Interviewer: The target is protein canopy homolog 2 isoform X4, from Myxocyprinus asiaticus: MNRTPSCRALVDEMEWAISQIDPKKIIQTGSFRINPDGSQSVREVPFARSEGHLLELMEEVCEKMKDYGERVDPTTNRKTYVRHTSRDGTAMDLSDVAFDSRVNSSLKFACETIVEQHEDEIIEFFAHETDNVKDKLCSKRTADENTLRDHEEGLHQDVD

The starting design is a 74-residue minibinder: RGRRRVMRLAEYYDITSSEAKELMELFSQLQVARQRGEGGREEYEALREKLRRLRRRIRERHRARQKEKKKKKQ

Backbone model:
Amino acid sequence: MNRTPSCRALVDEMEWAISQIDPKKIIQTGSFRINPDGSQSVREVPFARSEGHLLELMEEVCEKMKDYGERVDPTTNRKTYVRHTSRDGTAMDLSDVAFDSRVNSSLKFACETIVEQHEDEIIEFFAHETDNVKDKLCSKRTADENTLRDHEEGLHQDVD
Amino acid sequence: RGRRRVMRLAEYYDITSSEAKELMELFSQLQVARQRGEGGREEYEALREKLRRLRRRIRERHRARQKEKKKKKQ
Repeated sequence: MNRTPSCRALVDEMEWAISQIDPKKIIQTGSFRINPDGSQSVREVPFARSEGHLLELMEEVCEKMKDYGERVDPTTNRKTYVRHTSRDGTAMDLSDVAFDSRVNSSLKFACETIVEQHEDEIIEFFAHETDNVKDKLCSKRTADENTLRDHEEGLHQDVD
Repeated sequence: RGRRRVMRLAEYYDITSSEAKELMELFSQLQVARQRGEGGREEYEALREKLRRLRRRIRERHRARQKEKKKKKQ
């Protein structure tokens, strides 16, 4: 199975999960700083895009693949993957979407492979609010190719 | 690899030596099961479940300790 559809769903689910977190929520890092008066204060950072939170999201995100169905474009035979419910509660036309546990398992396995292989890159992208994460992480040359990232990016500069 | 993932988790959580060893073993076993493809799928899923349970235990212990620290500051 091509990993690109699972990669795009992975990014969608990560972005959604982050968006549901109160941006004012903080987490203590277990480190501290010494104030000018000699007192100590615990170092605190925003929770939503913290590496600890992103690691936990990445551990659970691939379970979301069970919520996806497969749509085949009858003109191009391209396969796309859609959730069976919308994010905003609006009705969705799912008449051309098939829900198959084998497809869900394949999406989940591909998702887990991507997470294992690209952990550092995923954390970097989401911690820094990188634009166009789908294109940067999930392009065929990034997800399927065995080439160096620098060479791959140089070949497709106009995609940005 | 699995060692780097354990070190990254240890930066944010109190992980015992026993838990770190178990995580290392699980990450290694998952890698092997994944490479076997379809033939290793059931073992892979069982290992993923074990990993999820272990990480949940570590996370919940961390959350409880952070909650206790907040109460002492009040």

Where do they meet?

Designer: On an acidic, helical surface. Binder helix 1 covers target Glu51, Leu55, Glu119 and Asp120. Helix 2 reaches target Phe109 and Thr113, and helix 3 runs from there past Glu112 to Glu59 and Glu60. All structures and outcomes here are computed, not measured.

Interviewer: What does L51F/R52F do to the binder?

Designer: It ranks lower than the start. Both original helix 3 residues only graze target Glu59. With two phenylalanines the binder cannot be placed reliably, so contacts don't explain the drop.

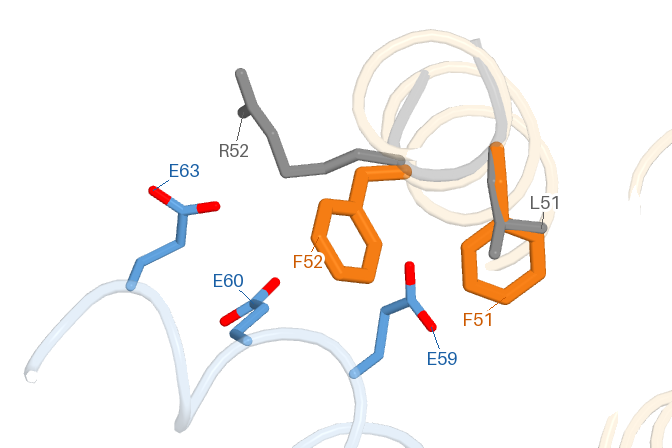
L51F/R52F overlaid on the earlier pose near target Glu59, Glu60 and Glu63, with old side chains gray, new ones orange and target residues blue. Dashes in these pictures mark polar contacts in a single prediction; a bond that most other predictions lack is treated as absent in the text.

Interviewer: And L9R/R52K?

Designer: It ranks far higher and becomes the best design so far. On helix 1, Arg9 keeps leucine's contact with target Leu55 and adds a salt bridge to Glu119. Binder Lys52 sits near the like-charged target Lys108, so Arg9 seems the likelier help, though both change together and the pose shifts.

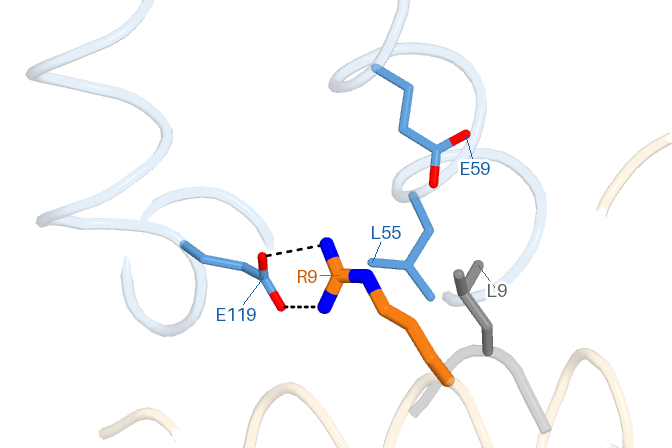
L9R with target Leu55, Glu59 and Glu119.

Interviewer: Building on that, R9K/R34E?

Designer: It comes out far behind, with no dependable pose. Besides altering Arg9, it replaces helix 2's Arg34, which pairs with target Glu116, with an acid that may be repelled.

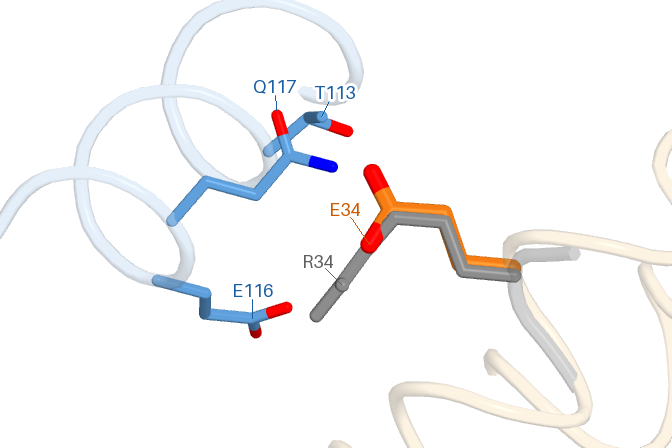
R34E overlaid on the earlier pose near target Thr113, Glu116 and Gln117.

Interviewer: What about R8Q/R41F?

Designer: This candidate scores far below the best design so far, and its placement is uncertain. Helix 1's Arg8 bridges target Glu51, Glu119 and Asp120, which neutral glutamine cannot do. Helix 3's Arg41, against target Phe109, changes too.

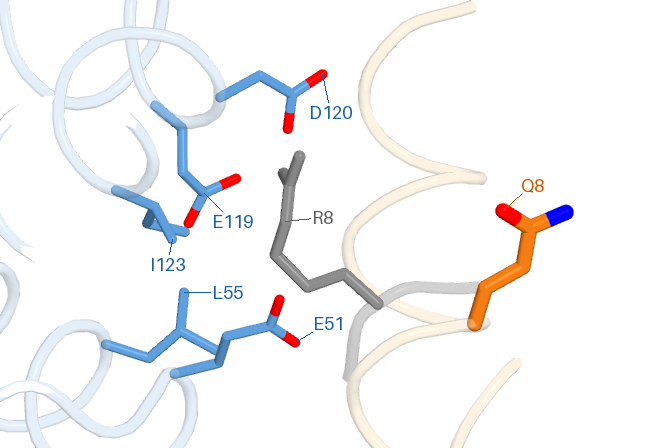
R8Q with target Glu51, Leu55, Glu119, Asp120 and Ile123.

Interviewer: And R9N/R34Q?

Designer: It is expected to be a much weaker binder. No clear pose emerges, but losing the charges that pair with target Glu119 and Glu116 is a plausible cause.

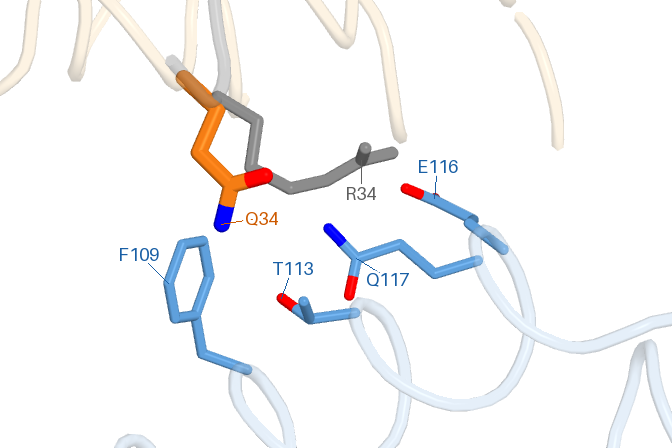
R34Q overlaid on the earlier pose near target Thr113, Glu116 and Gln117.

Interviewer: How does E11R/E45M fare?

Designer: It comes out far ahead in the prediction, and both mutations are carried forward. Neither glutamate makes much contact. Now helix 1's Arg11 forms a salt bridge with target Glu51, and helix 3's Met45 lays a hydrophobic chain against target Phe109. Shedding two negative charges probably suits this acidic surface too. The pose shifts, and neither mutation can take sole credit.

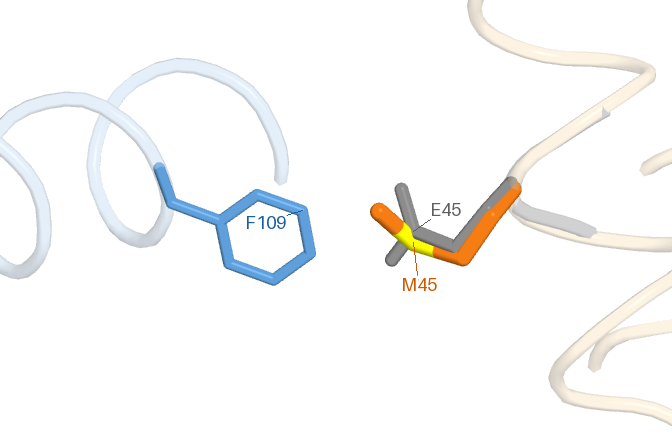
E45M beside target Phe109, with the old binder overlaid on the new pose.

Interviewer: From there, R5Q/L51R?

Designer: It ranks far lower. On helix 1, Gln5 keeps arginine's hydrogen bond to the target Glu116 backbone but loses the salt bridges to Glu116 and Glu119. Binder Arg51 gains a bridge to Glu116, apparently without compensating.

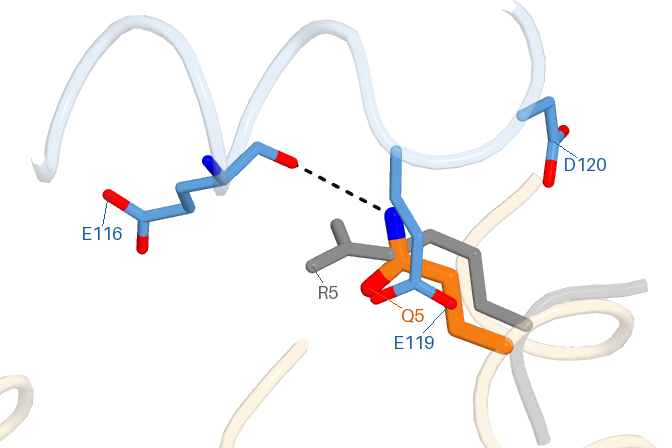
R5Q with target Glu116, Glu119 and Asp120.

Interviewer: And R5Q/R34F?

Designer: That scores below the best design so far. Binder Gln5 hydrogen-bonds to target Glu119, and Phe34 touches target Thr113 as well as Gln117. These additions seem not to replace Arg5's charge pairing.

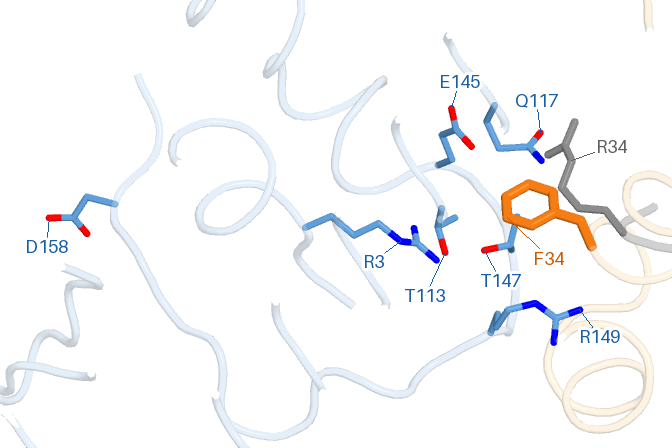
R34F with target residues including Thr113 and Gln117.

Interviewer: What of R5Q/Q31E?

Designer: It falls far behind. The pose shifts and Gln5 has no lasting contact. Helix 2's position 31, previously free, now touches target Val45 and hydrogen-bonds to the Glu51 backbone, but brings its own negative charge near that acid.

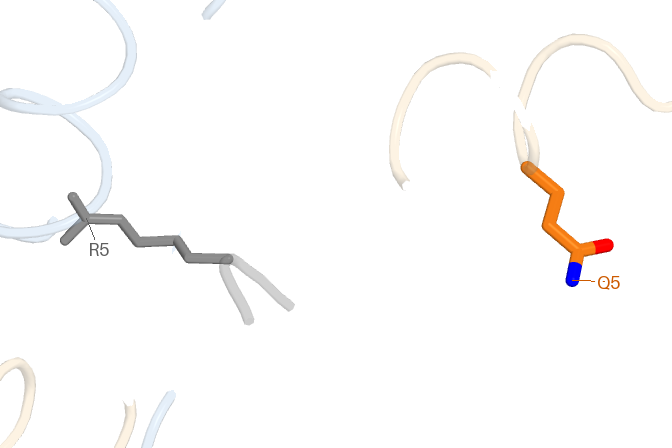
R5Q, with the old binder overlaid on the new pose and no target residue close enough to draw.

Interviewer: And R5Q/L30R?

Designer: It ranks much lower. In a shifted pose, helix 2's Arg30 pairs with target Glu116, which leucine only brushes, while Gln5 merely rests against target Glu119. Every candidate with R5Q loses, suggesting that Arg5 matters, though it never changes alone.

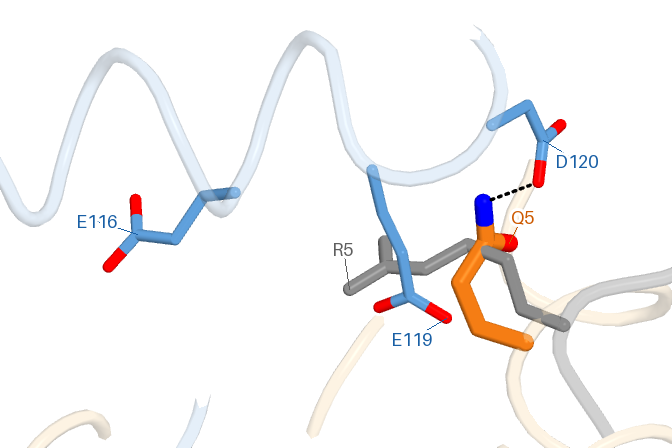
R5Q with target Glu116, Glu119 and Asp120.

Interviewer: How about R9K/R63W?

Designer: The prediction puts it far behind, without a trustworthy pose. Tryptophan cannot keep the salt bridge from helix 3's Arg63 to target Glu60. Lysine preserves Arg9's charge but may fit target Leu55 and Glu119 less well.

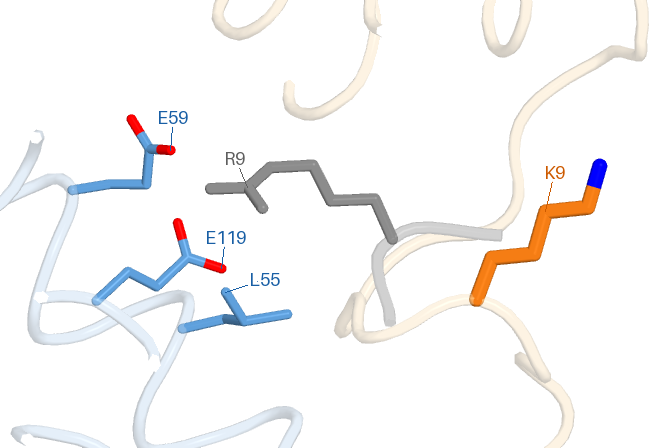
R9K overlaid on the earlier pose near target Leu55, Glu59 and Glu119.

Interviewer: And L30F/R55V?

Designer: It is expected to be a weaker binder. Phe30 makes fuller contact with target Glu116 than leucine does. On helix 3, Val55 still touches target Glu59 but lacks arginine's salt bridge, a loss that may outweigh the bridges gained elsewhere.

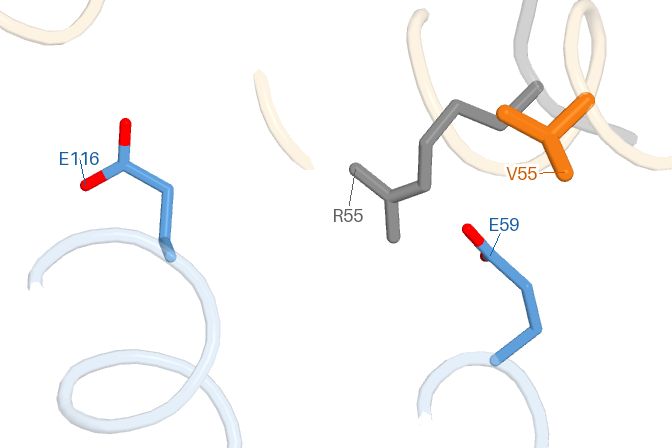
R55V with target Glu59 and Glu116.

Interviewer: What does R1H/Q35H do?

Designer: It ranks about level and is not kept. Binder position 1, in a loop, goes from grazing target Gln117 to grazing Asp120. Position 35 on helix 2 has no stable contact either way.

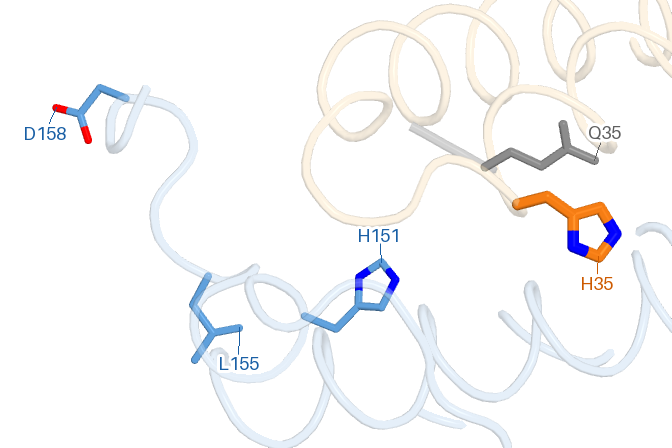
Q35H with target His151, Leu155 and Asp158.

Interviewer: And Y13E/R55W?

Designer: It scores far below the best design so far, with its pose unresolved. Helix 1's Tyr13 hydrogen-bonds to target Glu56, which would probably repel a glutamate. Tryptophan also removes the charge facing target Glu59.

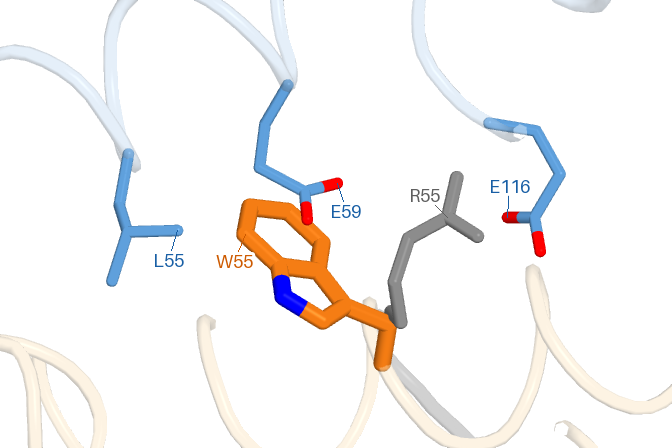
R55W overlaid on the earlier pose near target Leu55, Glu59 and Glu116.

Interviewer: What happens with Y44L/R48S?

Designer: It comes out far behind. On helix 3, Arg48 lies against target Phe109, pairs with Glu112 and hydrogen-bonds to Thr113, and short serine keeps none of this. Binder Leu44 reaches Phe109, whereas tyrosine makes little contact, but the pose shifts and other salt bridges go.

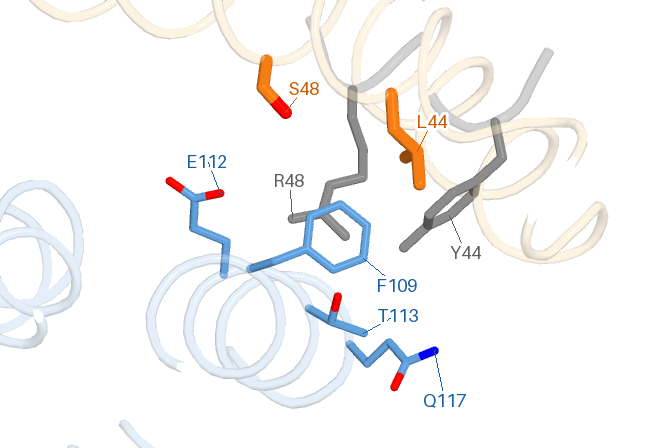
Y44L/R48S with target Phe109, Glu112, Thr113 and Gln117.

Interviewer: And R48Y/K52L?

Designer: It ranks far lower. Both salt bridges to target Glu112 vanish and the binder docks differently, with Tyr48 at target Ile27, Ser50 and Gly52, and Leu52 against target Glu51. Those bridges may help hold helix 3 in place.

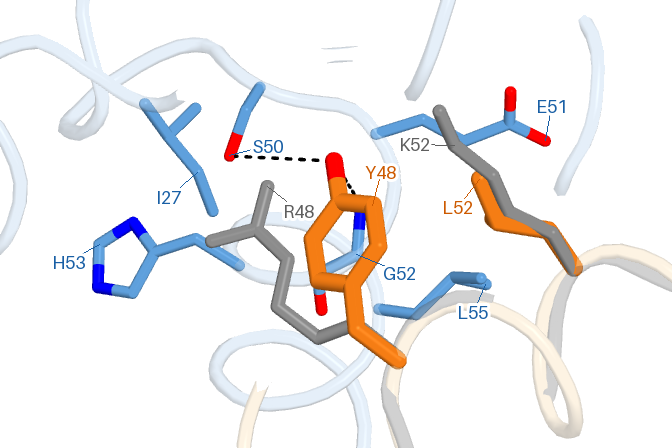
R48Y/K52L near target Ile27, Ser50, Glu51 and Gly52, with the old binder overlaid on the new pose.

Interviewer: How does R11Q/R59A compare?

Designer: It comes out behind. Arg11 pairs with target Glu51, and helix 3's Arg59 with target Glu56 and Glu60. Neither neutral replacement holds a contact, which likely explains the drop.

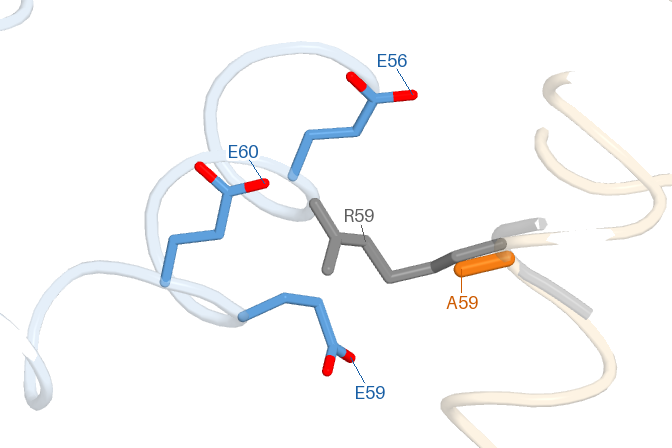
R59A with target Glu56, Glu59 and Glu60.

Interviewer: And Q31S/R55H?

Designer: A much weaker binder is predicted, with no reliable placement. Gln31 has no regular partner, so suspicion falls on position 55, where the shorter, mostly neutral histidine is ill suited to pair with target Glu59.

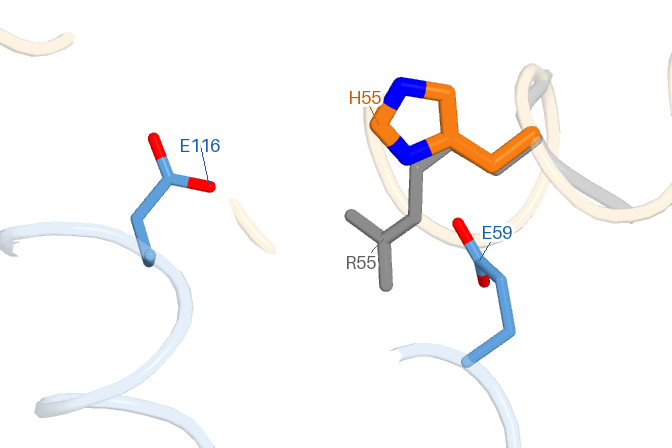
R55H overlaid on the earlier pose near target Glu59 and Glu116.

Interviewer: What about R5K/R11P?

Designer: It ranks far lower, and the pose is uncertain. Proline removes the charge facing target Glu51 and may disrupt helix 1, so whether lysine can replace Arg5 at target Glu116 and Glu119 stays open.

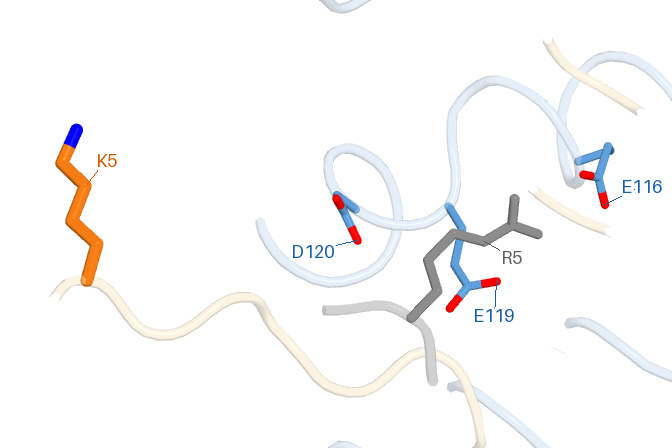
R5K overlaid on the earlier pose near target Glu116, Glu119 and Asp120.

Interviewer: Which design is best overall?

Designer: The one carrying L9R/E11R/E45M/R52K, which ranks far above the start and has a confidently predicted interface: RGRRRVMRRARYYDITSSEAKELMELFSQLQVARQRGEGGREEYMALREKLKRLRRRIRERHRARQKEKKKKKQ

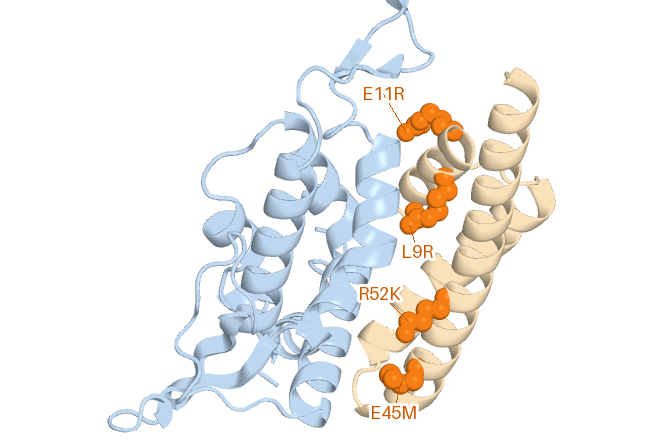
The final complex, with the target pale blue, the binder pale orange and side chains that differ from the start as orange spheres.

Interviewer: What does this target want from a binder?

Designer: The predictions favor long, positive side chains that reach particular acids. On helix 1, that means arginines at 5, 8, 9 and 11, facing target Glu51, Glu116, Glu119 and Asp120. Arg8 and Arg9 also cover target Leu55, while Tyr12 and Tyr13 lie against target Glu56.

On helix 3, they favor hydrophobic Met45 against target Phe109, Arg48 and Lys52 at target Glu112, and arginines at 55, 59 and 63 along target Glu56, Glu59 and Glu60.

Because the mutations come in pairs, each position's role is an inference. Still, the predictions argue against placing acids toward this surface, or trading its arginine partners for neutral residues, whether small or bulky. In these candidates, a new contact elsewhere does not make up for such a trade.